A nanobody against ribosomal protein L7/L12

A tryptophan on a helix was the most distinctive residue of this site, offering a broad ring beside a histidine and several aliphatic side chains. The target was 50S ribosomal protein L7/L12 from Actinomycetes, possibly a single domain of it. All structures and binding effects described here were computed, and none was measured.

Target sequence: MADEYFLLVCDDVPHDVVLTDPGTRTLDVVHVIRRLTGLSLWHSKVLAVQVPAVILAGVPQEDAESAVTALRDAGAQAEARQQPEPDLLKP

Starting nanobody: EVQLVESGGGLVQPGGSLRLSCTTSTSVSSAILIGWYRQAPGKQRELVASILKNGSIHYADSMKGRFTISRDNARNTVFLEMNNLTTEDTAVYYCNALLYIPYLGPQDYWGQGTQVTVSS

Numbering runs sequentially along each chain, without an antibody scheme. In the starting model, binder Leu33, Leu47, Ser50 and His58 surrounded target Trp42, while binder Ile32 and Leu52 lay by target Gln50. The binder's CDR3 loop stretched from target Leu39 and His43, past the strand residues Val54 and Ile55, to Gln83 and Pro84. Each round mutated the running best, initially this design, and was compared with it.

Round 1 tried L98Y in CDR3, where the leucine rested against target Leu39, His43 and Leu47. The mutation appeared to compromise predicted binding severely. No reliable placement of the binder emerged, perhaps because a long, rigid phenol could not fit where a branched aliphatic group had sat.

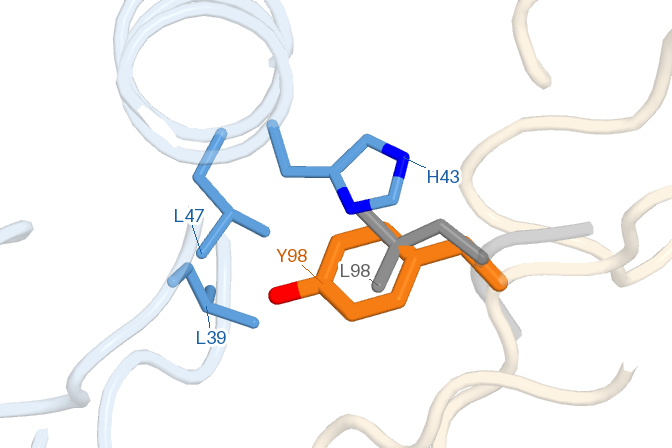
L98Y beside target Leu39, His43 and Leu47, with the old side chain gray, the new one orange and target residues blue. In every panel, a dashed line is a polar contact in that particular model; the text follows the consensus of the predictions, so the two can differ.

Round 2 made N54D at a CDR2 residue that only grazed target Gln50. It probably made no difference to modelled binding and was not kept. The aspartate held no lasting contact, suggesting that its charge lay too far out to matter.

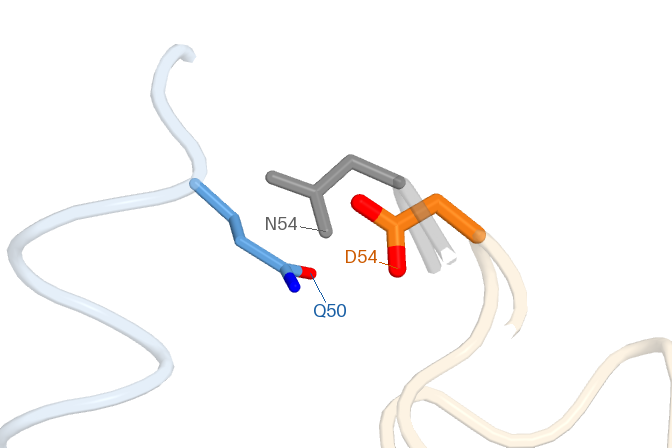
N54D near target Gln50.

Round 3 combined L33F and L98G. Binder Leu33, in CDR1, touched target Trp42, His43 and Val46, and Leu98 covered the neighboring patch. The predicted interface was worse than that of the running best. The complex could not be modelled with confidence. Phenylalanine may have crowded the helix, or glycine may have left a cavity.

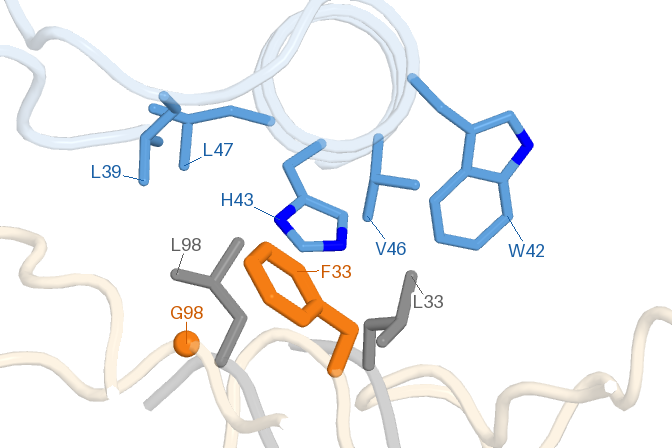
L33F/L98G with target Leu39, Trp42, His43, Val46 and Leu47.

Round 4 paired N96Q and G105L in CDR3. The asparagine hydrogen-bonded to target His43, and the glycine lay lightly against target Val54 and Ala57. The computed effect on binding was strongly negative, and the binding geometry became uncertain. Glutamine's extra carbon could have misplaced the amide, while leucine could have hindered a bend that glycine allowed.

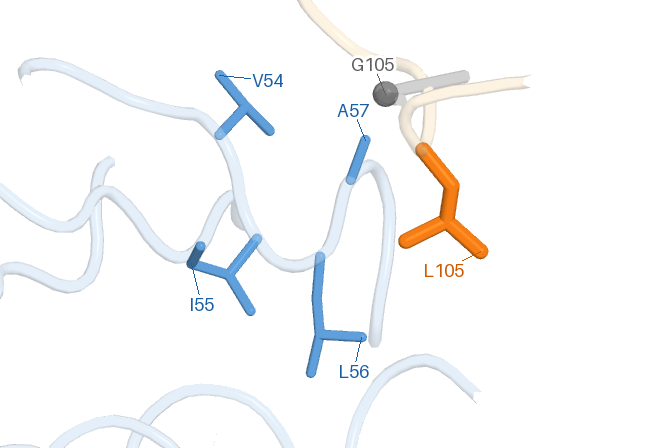
G105L with target Val54, Ile55, Leu56 and Ala57.

Round 5 introduced L98Q, again at the leucine facing target Leu39, His43 and Leu47. The variant was predicted to bind far worse and had no dependable pose. Glutamine is close to leucine in size, so the likely cost was burying a polar amide against a largely greasy patch. Together with the tyrosine result, this suggested that both shape and hydrophobicity mattered.

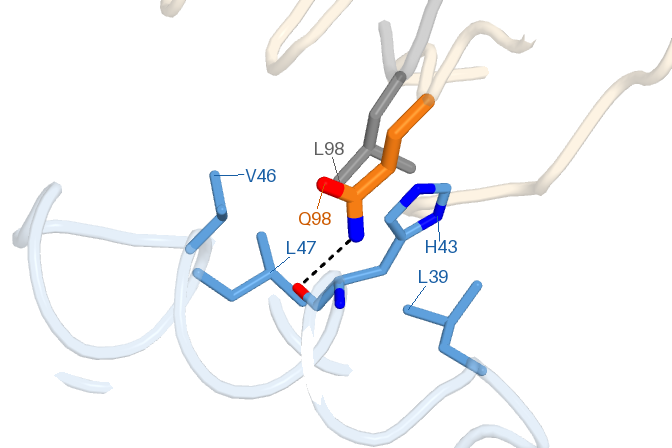
L98Q with target Leu39, His43, Val46 and Leu47.

Round 6 made S50M/L52I in CDR2. The serine touched and hydrogen-bonded to target Trp42, and the leucine met target Val46 and Gln50. The pair came out neutral for predicted binding and was not kept. Isoleucine retained the leucine's partners, and methionine lay against the tryptophan without the hydrogen bond. Added nonpolar contact may have offset that loss.

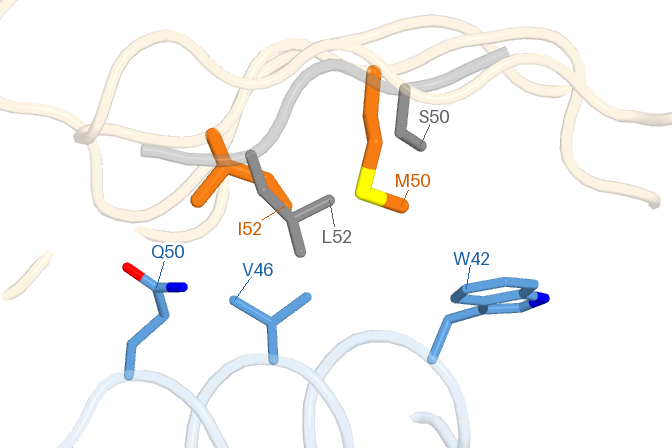
S50M/L52I with target Trp42, Val46 and Gln50.

Round 7 tested N96R/Y103R. Binder Asn96 bonded to target His43, while Tyr103 leaned on target Gln83 and Pro84 and made a backbone hydrogen bond to Gln83. The pair appeared to weaken modelled binding greatly. With no trustworthy structure, neither arginine could yet be singled out, although one at 96 would need much more room than asparagine.

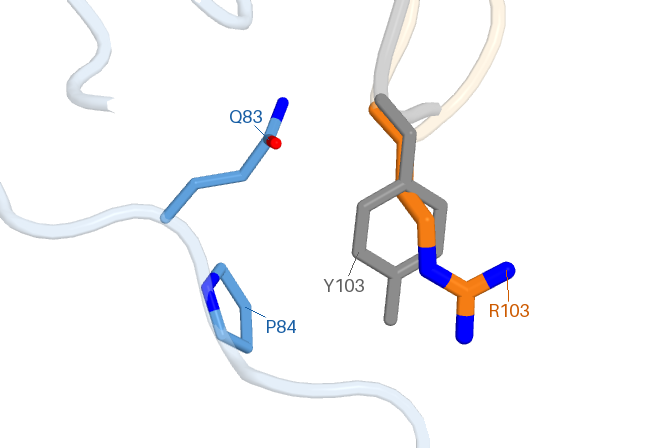
Y103R laid onto the earlier design's pose, beside target Gln83 and Pro84.

Round 8 brought N54S/L104F, at binder residues that merely brushed target Gln50 and Ala57, respectively. These mutations probably impaired binding badly, according to the prediction, which settled on no clear pose. Such faint original contacts did not explain the result.

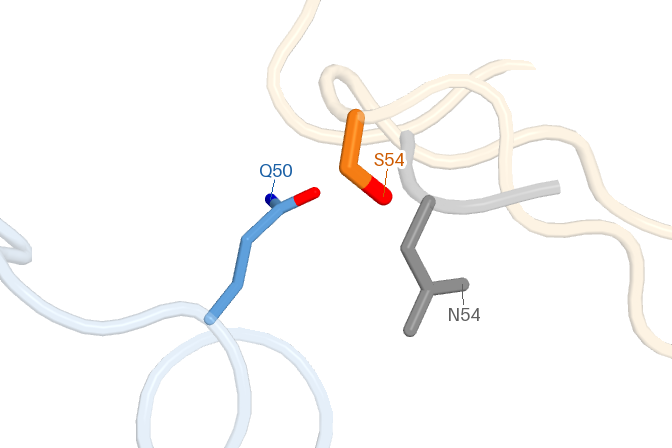
N54S near target Gln50.

Round 9 tried L98A/D108G, changing the leucine over target Leu39, His43 and Leu47 and a CDR3 aspartate at the fringe of target His43. The computed interface was far worse than that of the running best, and the binder's position was unresolved. Alanine plausibly left the patch uncovered, in keeping with the other Leu98 replacements, though the glycine may have contributed.

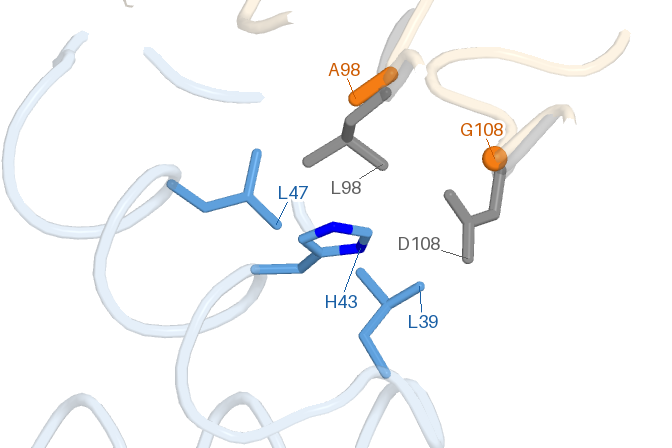
L98A/D108G laid onto the earlier design's pose, with target Leu39, His43 and Leu47.

Round 10 combined L33W and N96Y. Both original residues met target His43, and the leucine also touched target Trp42 and Val46. The predicted effect on binding was sharply negative. No convincing complex formed, possibly because the two large rings competed for limited space along the helix.

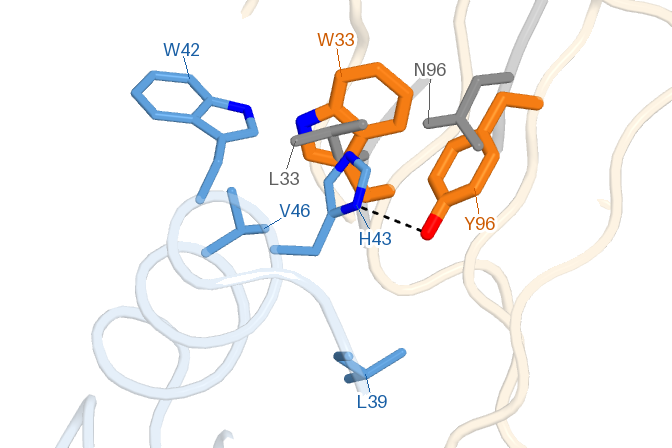
L33W/N96Y with target Leu39, Trp42, His43 and Val46.

Round 11 made Y103R alone, replacing the tyrosine against target Gln83 and Pro84. This variant was predicted to bind better and became the running best. The arginine only skimmed target Ala57, Gly58 and Gln83, while binder Asp108 settled more firmly against target His43. These contacts did not clearly explain the gain, although a positive charge might suit this acidic target. The result also pointed to N96R as the likely problem in round 7.

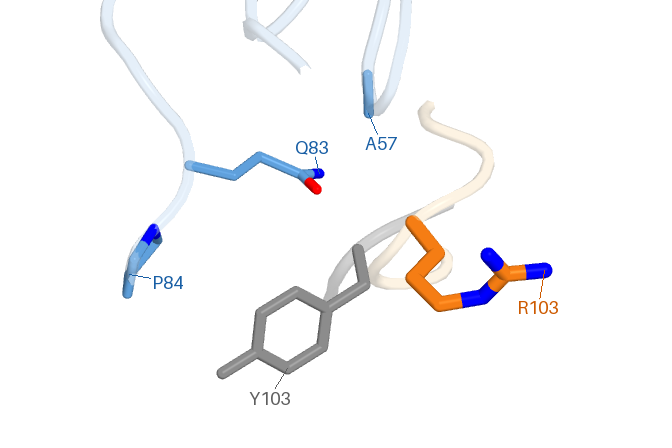
Y103R with target Ala57, Gln83 and Pro84.

Round 12 added Y100N/D108L in CDR3, where the tyrosine lay on target Val54 and the aspartate on target His43. The pair was highly favorable for predicted binding and was carried forward. Asn100 still met Val54, and Leu108 reached target Leu39 as well as His43. Binder Pro106 exchanged target Leu39 for Val54. New hydrogen bonds joined binder Arg103 to the backbone of target Pro84, and the backbone of binder Asn54 to target Gln50. Removing a charge beside the hydrophobic patch may have helped, as may a smaller residue that let the loop settle, but their contributions could not be separated.

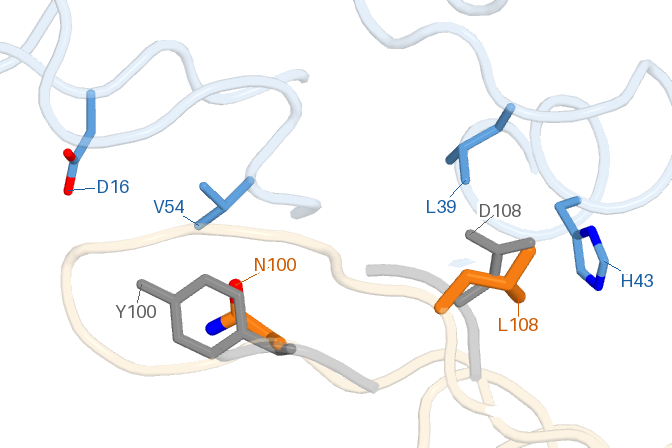
Y100N/D108L with target Asp16, Leu39, His43 and Val54.

Round 13 tried I32V/N100F. Binder Ile32, in CDR1, touched target Leu47 and bonded through its backbone to target Gln50, while Asn100 met target Val54. The mutations appeared to reduce computed binding greatly. Both new residues kept those contacts, but binder Pro106 lost Val54. Restoring a ring at 100 may have displaced the loop, or the shorter valine may have filled its space less well.

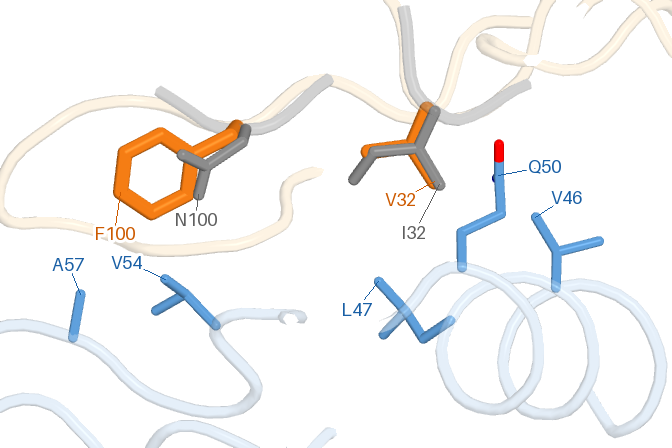
I32V/N100F with target Val46, Leu47, Gln50, Val54 and Ala57.

Round 14 made I32R/G105F, changing the isoleucine by target Leu47 and Gln50 and the glycine skirting target Val54 and Ala57. The pair probably impaired modelled binding severely. The binder shifted, with Phe105 meeting target Val18, Pro52 and Arg81, and Arg32 touching only target Gln50. Binder Tyr37 gained hydrogen bonds to target Ser40 and His43, but binder Leu33 left target Trp42, and binder Leu52 and Lys53 left target Gln50. The new contacts evidently did not repay the disruption along the helix, which either bulky residue could have caused.

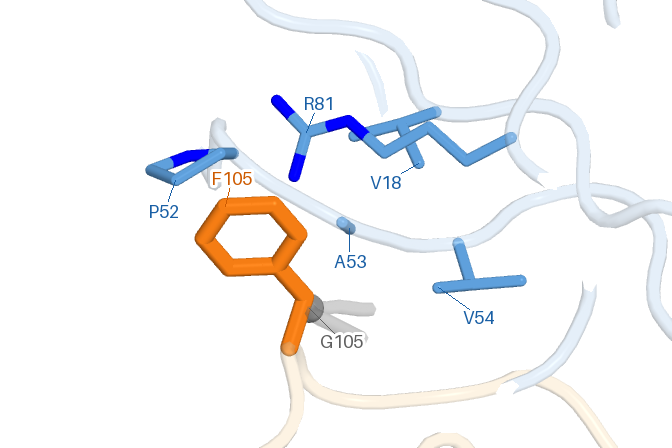
G105F with target Val18, Pro52, Ala53, Val54 and Arg81, the old binder laid onto the new pose.

Round 15 tested L33F/L108F. The first leucine touched target Trp42, His43 and Val46, and the second touched target Leu39 and His43. The predicted interface was far poorer than that of the running best, with no well-defined pose. An aromatic at 33 had again accompanied a loss, suggesting crowding, although it was never tested alone.

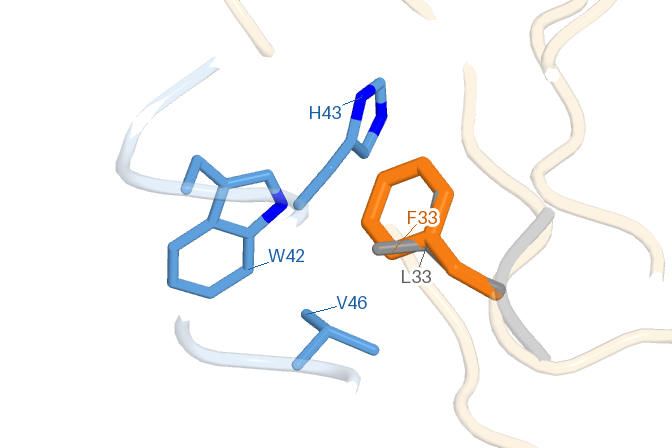
L33F with target Trp42, His43 and Val46.

Round 16 made L104V/L108V, shortening the leucine that grazed target Ala57 and the one against target Leu39 and His43. The computed effect on binding was positive, and both mutations were kept. Val104 remained at the edge of Ala57. Val108 kept His43 but released Leu39, which binder Pro106 regained. The smaller side chains may have let the loop sit more snugly.

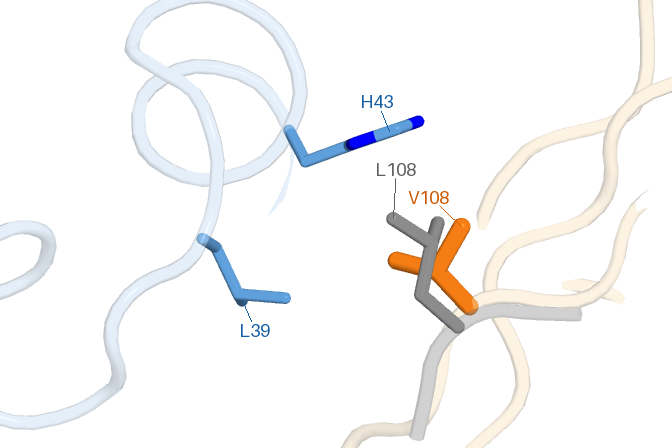
L108V with target Leu39 and His43.

This last variant was the overall best, differing from the start by Y100N/Y103R/L104V/D108V. It was predicted to bind far better than the start, with a confidently modelled interface.

Final nanobody: EVQLVESGGGLVQPGGSLRLSCTTSTSVSSAILIGWYRQAPGKQRELVASILKNGSIHYADSMKGRFTISRDNARNTVFLEMNNLTTEDTAVYYCNALLNIPRVGPQVYWGQGTQVTVSS

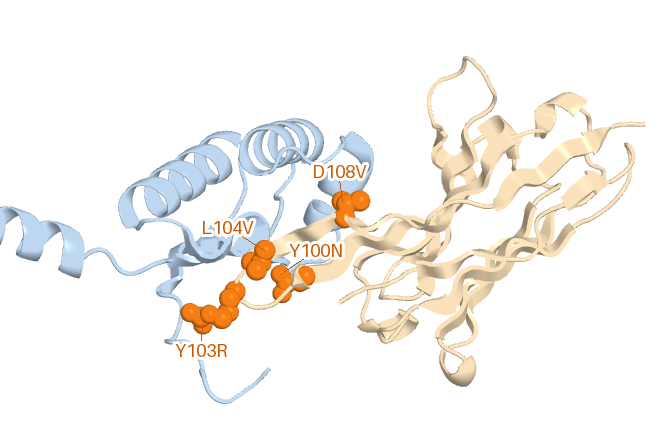
The whole final complex, with the target pale blue, the binder pale orange and side chains that differ from the start as orange spheres.

The predictions favored a close, mostly nonpolar fit along the target helix. Binder Leu98 over target Leu39, His43 and Leu47 had the clearest support, since single mutations to tyrosine and glutamine both did badly. The best design also kept a short amide, Asn96, bonded to target His43, and aliphatic Ile32, Leu33 and Leu52 along the helix. Binder Leu33, Leu47, Ser50 and His58 enclosed target Trp42, while backbone groups at binder 32 and 53 bonded to target Gln50. Methionine at 50 with isoleucine at 52 was tolerated.

Further along CDR3, the models preferred compact residues: Asn100 on target Val54, valines at 104 and 108, and Gly105 before Pro106, which covered target Leu39, Leu47, Val54 and Ile55. Arginine at 103 was the only gain shown by a single mutation, and it ended up hydrogen-bonded to target Gln83 and the backbone of Pro84. The predictions argued against replacing Leu98 and, less firmly because those mutations came in pairs, against added bulk at binder 32, 33, 96 and 105 or aromatic rings at 100, 104 and 108.